A histidine on a strand of the target, beside a long helix rich in alanine, offered both a ring to lean against and a hydrogen-bonding partner. The target was a PHD-type zinc finger domain-containing protein from Linum, and the binder was a 70-residue minibinder. All structures and changes in binding described here came from computer prediction, with nothing measured at the bench.

Target sequence: MNPSPNSNPNPNPKPYPTAPHAARTQSSSSGDCDNCATRSPWLLHHVRLRRMLRRLCTSCVLRLHPSSFCPICFSIHGVKQPDREPGELLRCSNCASLTHSRCAPSHPLPPFPFLCPPCSDPTFSFFSPPPGSRVSIDAKMATALLCAAKIAASSMAEAVRAAEEEAGRRAKEAAVCRKRVKEALDKVSAVAAAAKKKTVPPPESGKPKSTA

Starting binder: QKALRAILPKVLAATLKNYKFYTRYLSILAALSGDSSTPDERAQAFRDFRQPRRFLRRQLEEVDREADDD

Here is the predicted structure of the unmutated complex.
Amino acid sequence: MNPSPNSNPNPNPKPYPTAPHAARTQSSSSGDCDNCATRSPWLLHHVRLRRMLRRLCTSCVLRLHPSSFCPICFSIHGVKQPDREPGELLRCSNCASLTHSRCAPSHPLPPFPFLCPPCSDPTFSFFSPPPGSRVSIDAKMATALLCAAKIAASSMAEAVRAAEEEAGRRAKEAAVCRKRVKEALDKVSAVAAAAKKKTVPPPESGKPKSTA
Amino acid sequence: QKALRAILPKVLAATLKNYKFYTRYLSILAALSGDSSTPDERAQAFRDFRQPRRFLRRQLEEVDREADDD
Repeated sequence: MNPSPNSNPNPNPKPYPTAPHAARTQSSSSGDCDNCATRSPWLLHHVRLRRMLRRLCTSCVLRLHPSSFCPICFSIHGVKQPDREPGELLRCSNCASLTHSRCAPSHPLPPFPFLCPPCSDPTFSFFSPPPGSRVSIDAKMATALLCAAKIAASSMAEAVRAAEEEAGRRAKEAAVCRKRVKEALDKVSAVAAAAKKKTVPPPESGKPKSTA
Repeated sequence: QKALRAILPKVLAATLKNYKFYTRYLSILAALSGDSSTPDERAQAFRDFRQPRRFLRRQLEEVDREADDD
């Protein structure tokens, strides 16, 4: 198998989550996709990909999440579908794309490789809205858009869950620290009180000039 | 047509979820790092969402108008 579509190197992996400013110090143009950069995207989706926030056009969301959906019907894998059985999946020989076997009934049989649409045609694009000021959406484009929007929403939902888990860990650590500080302060107060009893003179030994 | 009428509301809902989770994520990260979230990041998220939402809503209205003409 050639390198997976997600094998692009991350030369500077971060060892821990960074502040939003630090994670976003790279300049991104307000209208451009972070991956393809060459077009004013029709819609930008927000994802967390390889531990970084990305603003991606519809085509790039789908290209960068090949195992999440069937590239023929745009159904998301692993989501409950009460009207459908899951069916068998065909893996692309070149990337992590997973296609329903029923969506590719004429697929090649072994030993011949099966290739997903982007791997079989380098000019393929999942989402190519026509140019122009008046753009109407058809059902095929809307289906691809829905798939990408669901993937992006799930990506950010998972990012939120991970961040909430980290916040919970820090809150527990802070509570332990507060308890330890309180225990230490209580010990200091007890020692100070005991020392004050030892320094109180006998009742008769008050200062000689208490009246003045 | 009929397929668009079924799909477009779901697109609107999914894009709203993406926006809500993204802004929630930024708030949590700001709290974790001690940084205040910047107005620029929130404003950019709103701009990324606003125009596409208006466009998709107009497409849904157009589909509904065509269905009424049938």

That histidine, H46, met the binder's N18, Y22 and D48. The binder's first helix ran along the target helix from A139 to R170, while its second reached nearby strands and loops. Each step was compared with the reference, the best design up to that point.

In step 1, the K10Q/V11N variant was predicted to engage the target far less strongly than the reference did. Binder K10 and V11 had both rested on target L146, with V11 also reaching L145. The variant had no reliable placement, perhaps because polar asparagine suited these leucines poorly, though either mutation could have been responsible.

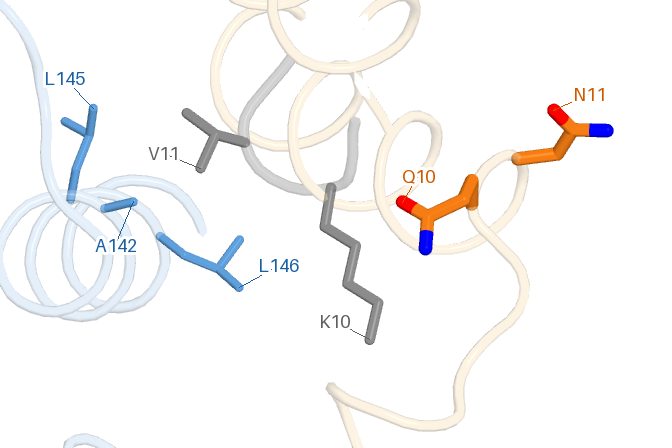
V11N and K10Q overlaid on the earlier pose near target A142, L145 and L146, with old side chains gray, new ones orange and target residues blue. In every panel, a dashed line is a polar contact in that particular model; the description keeps to bonds found in a majority of the models.

In step 2, predicted binding strength for L32I/S33A seemed far lower than for the reference. Binder L32 had lain against target E166, A167 and R170, its backbone hydrogen-bonding to R170, while S33 had no lasting contact. No trustworthy complex emerged. Isoleucine branches closer to the backbone than leucine and may have fitted badly.

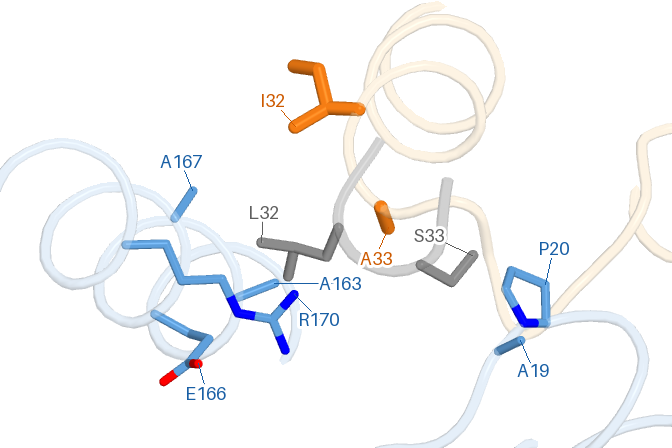
L32I and S33A overlaid on the earlier pose near target E166, A167 and R170.

Step 3, A3L/L8N, was expected to leave the binder far less able to bind. Binder A3 and L8 had only grazed target A139 and A142, respectively, and such light contacts did not explain why the variant found no dependable position.

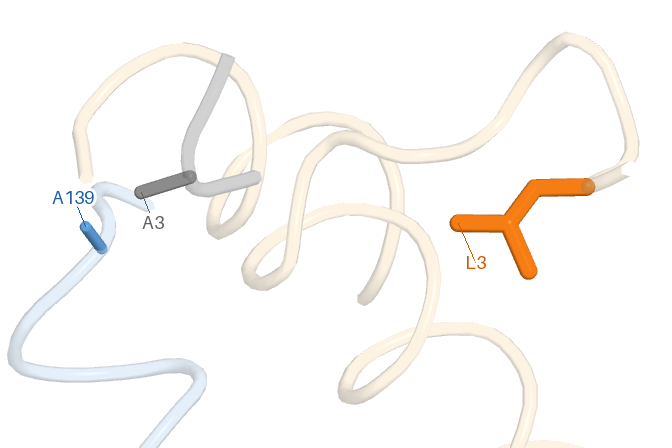
A3L overlaid on the earlier pose beside target A139.

In step 4, V11W/E41S was modelled as engaging the target far more weakly than the reference, with its placement uncertain. Tryptophan may have been too bulky for the binder valine's place against target L145 and L146. Serine also lacked the charge for the salt bridge that binder E41 had made with target R24.

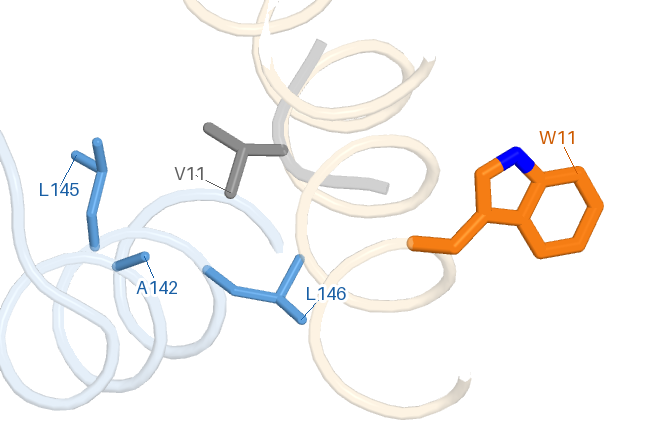
V11W overlaid on the earlier pose near target A142, L145 and L146.

In step 5, computed binding for I28L/Q44E seemed about level with the reference, and the mutations were not kept. Binder L28 retained isoleucine's contacts with target A163 and E164 and added V160. Binder Q44 had touched target R55, but glutamate lay by S29 instead, forming no salt bridge despite its charge.

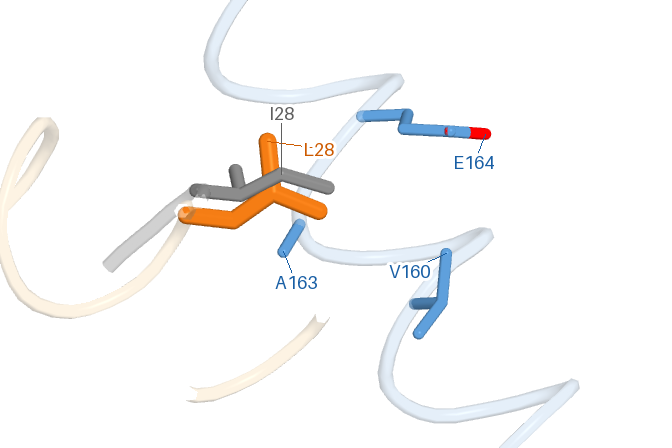
I28L with target V160, A163 and E164.

Step 6, L26W/I28F, was predicted to leave the binder less able to bind. Binder L26 had brushed target L53, whereas tryptophan found no steady partner. Binder F28 reached target V160, A163 and E164, just as leucine had, so the contacts alone did not account for the decline.

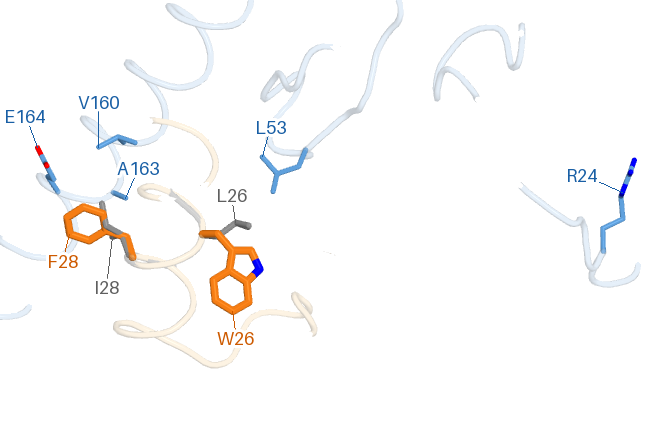
I28F and L26W with target L53, V160, A163 and E164.

In step 7, L8D/E41V/P52E was computed to engage the target far less strongly than the reference, and could not be placed reliably. The binder gave up the acid that had paired with target R24, and put charges where L8 had grazed target A142 and P52 had met L43. Any of these could have hurt, since charged groups are costly to bury beside nonpolar ones.

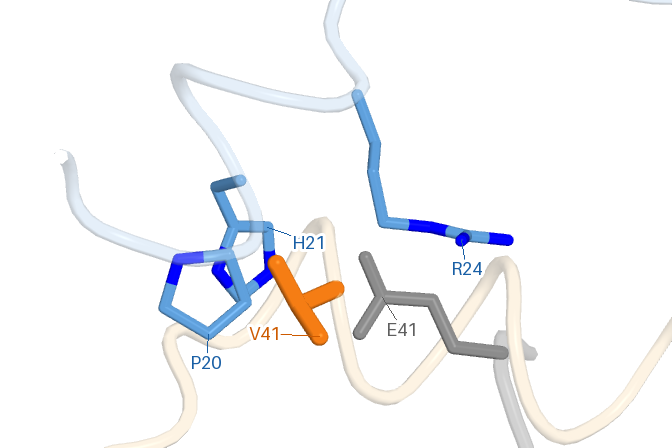
E41V overlaid on the earlier pose near target P20, H21 and R24.

In step 8, predicted binding for Y25W/Q59Y seemed lower than for the reference. Binder W25 kept most of tyrosine's surroundings but lost target A163 and the hydrogen bond to R48. Binder Y59 leaned on target S136 and I137, without glutamine's hydrogen bonds to the backbone of V135 and I137. Larger rings apparently did not repay these losses.

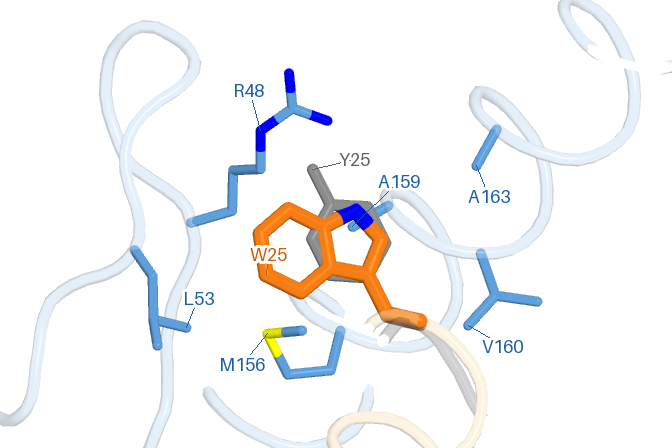
Y25W with target R48, L53, M156, A159, V160 and A163.

Step 9, L8E/F21M, was expected to leave the binder far less able to bind, and gave no credible arrangement. Binder F21 had covered target M156, A157 and V160, a nonpolar patch that flexible methionine may have filled less well. Binder L8, near target A142, had also turned polar again, so the ring's contribution remained unresolved.

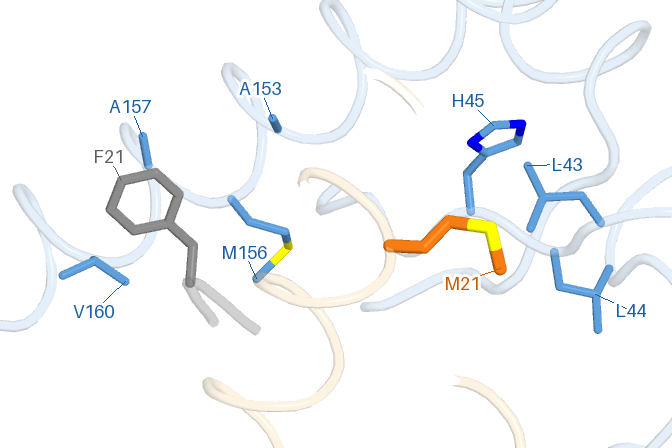
F21M overlaid on the earlier pose near target M156, A157 and V160.

In step 10, L4Y/Y25R/A30N was predicted to engage the target less strongly than the reference. Binder R25 put a positive charge near target R48, where tyrosine had made a hydrogen bond, and repulsion plausibly followed. Binder Y4 gained a hydrogen bond to the target's I137 backbone but left D138 and A139. Position 30 had no steady contact before or after.

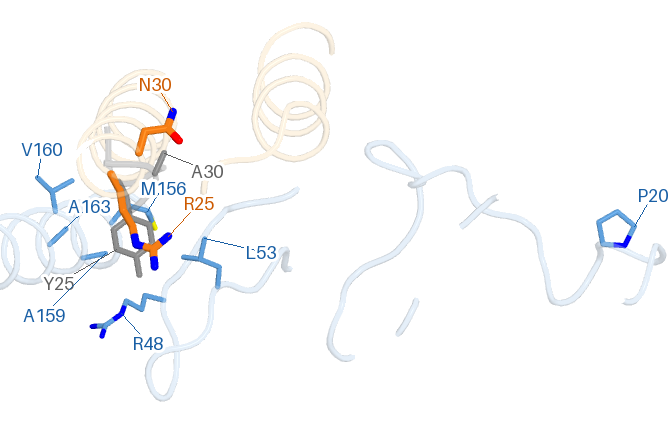
Y25R and A30N with target R48, L53, M156 and A159.

In step 11, modelled binding for K10Y/Q44T seemed far lower than for the reference. The binder shifted, and neither new residue held a contact, where K10 had met target L146 and Q44 had met R55. Lysine's slender hydrocarbon stem may have suited L146 better than either glutamine or tyrosine did.

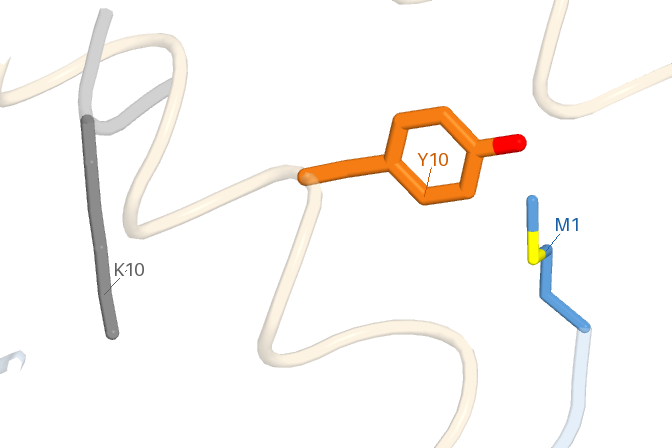
K10Y with target M1, the earlier binder overlaid on the variant's pose.

Step 12, K17A/Q51R/E62K, was predicted to leave the binder better able to bind, and became the reference. Binder position 17 still only skimmed target A153, and positions 51 and 62 had no steady partners. Elsewhere, binder T15 gained target L43 and F55 lost V135. These contacts gave no clear reason for the gain.

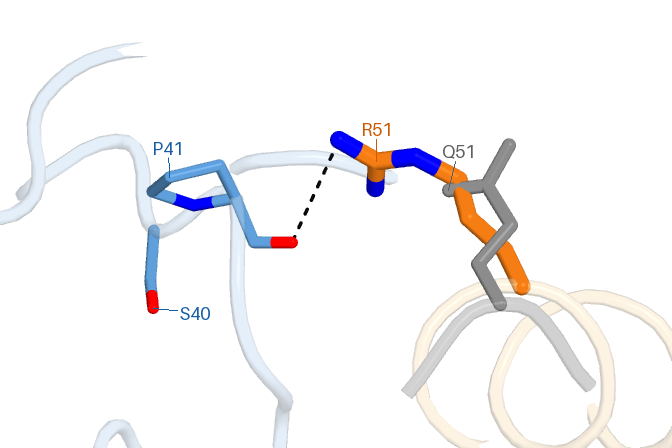
Q51R near target S40 and P41.

In step 13, Y22T/P52G was computed to engage the target more strongly than the reference, and replaced it, carrying the step 12 mutations along. Binder T22 gave up tyrosine's contact with target M156, but stayed against H46 and L53 and added a hydrogen bond to H46. Binder G52 withdrew from target L43 to a light touch, while L56 came against that leucine. The new bond and the extra room may both have helped.

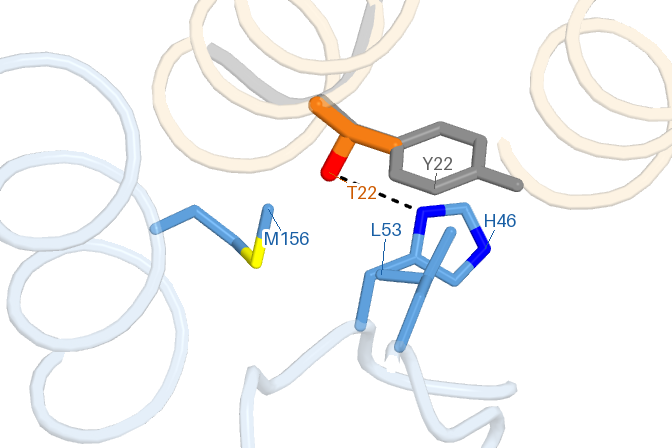
Y22T with target H46, L53 and M156.

In step 14, predicted binding for A3M/Y25F/F55W seemed about level with the reference, which stayed in place. Binder F25 lost the hydrogen bond to target R48 but kept tyrosine's packing, suggesting that the ring's fit mattered more than its hydroxyl. Compensation was possible, however, because binder M3 settled against target A139, and W55 added L43 and L145 to phenylalanine's contacts with W42 and I137.

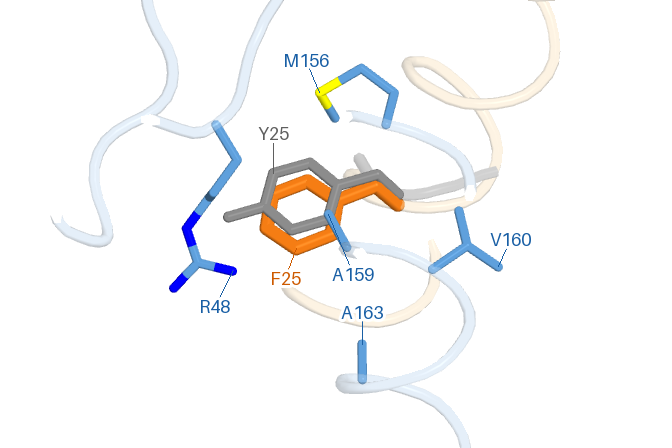
Y25F with target R48, M156, A159, V160 and A163.

Step 15, R24Y/L56F/R58I, was expected to leave the binder less able to bind. Binder Y24 still touched target V160 but lost arginine's salt bridge to E164, a plausible cause. Binder F56 added target L145 to its contact with L43, while I58 lost arginine's faint touch on S133.

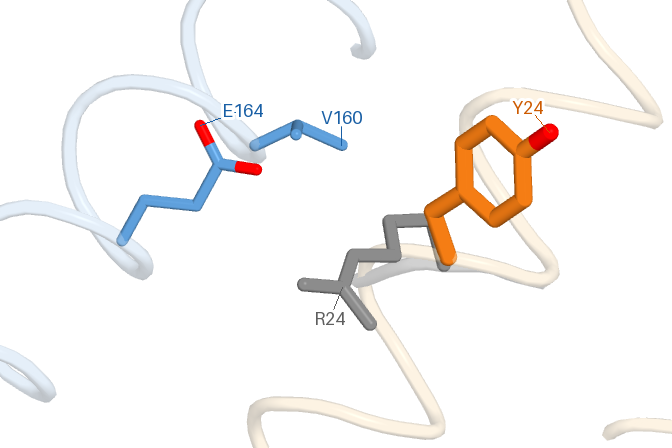
R24Y with target V160 and E164.

The best design was that of step 13, carrying K17A, Y22T, Q51R, P52G and E62K. It was predicted to bind far better than the start, with a confidently modelled interface.

Final binder: QKALRAILPKVLAATLANYKFTTRYLSILAALSGDSSTPDERAQAFRDFRRGRRFLRRQLEKVDREADDD

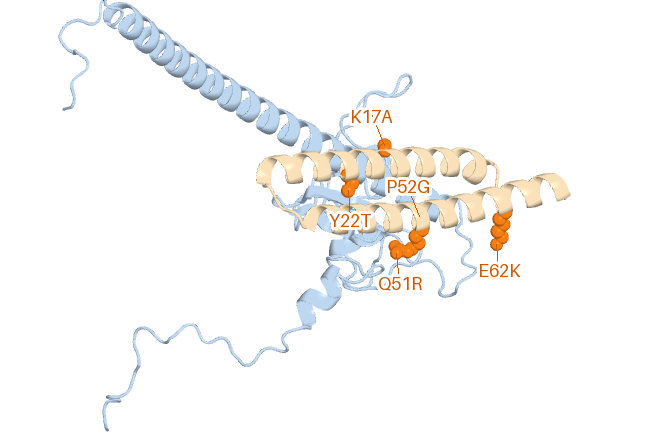
The final complex, with the target pale blue, the binder pale orange and side chains that differ from the start as orange spheres.

Because mutations always came in groups, each preference remained an inference. Along the target helix, the predictions favored binder L4, I7, V11 and A14 as compact nonpolar side chains, with K10 against target L146. Further on, they favored phenylalanine at 21, tyrosine or phenylalanine at 25, isoleucine or leucine at 28, and leucine at 32. Around target H46, the favored design placed the hydrogen-bonding N18, T22 and D48. Its second helix had glycine at 52, F55 and L56 against target W42 and L43, and Q59 bonding to the target backbone. Salt bridges joined binder R24 to target E164 and binder D48 to target R55.

The predictions disfavored variants with polar residues at binder position 8, asparagine or tryptophan at 11, tryptophan or arginine at 25, or the loss of K10, R24 or E41. Larger side chains that reached more of this target brought no predicted gain in the combinations tried.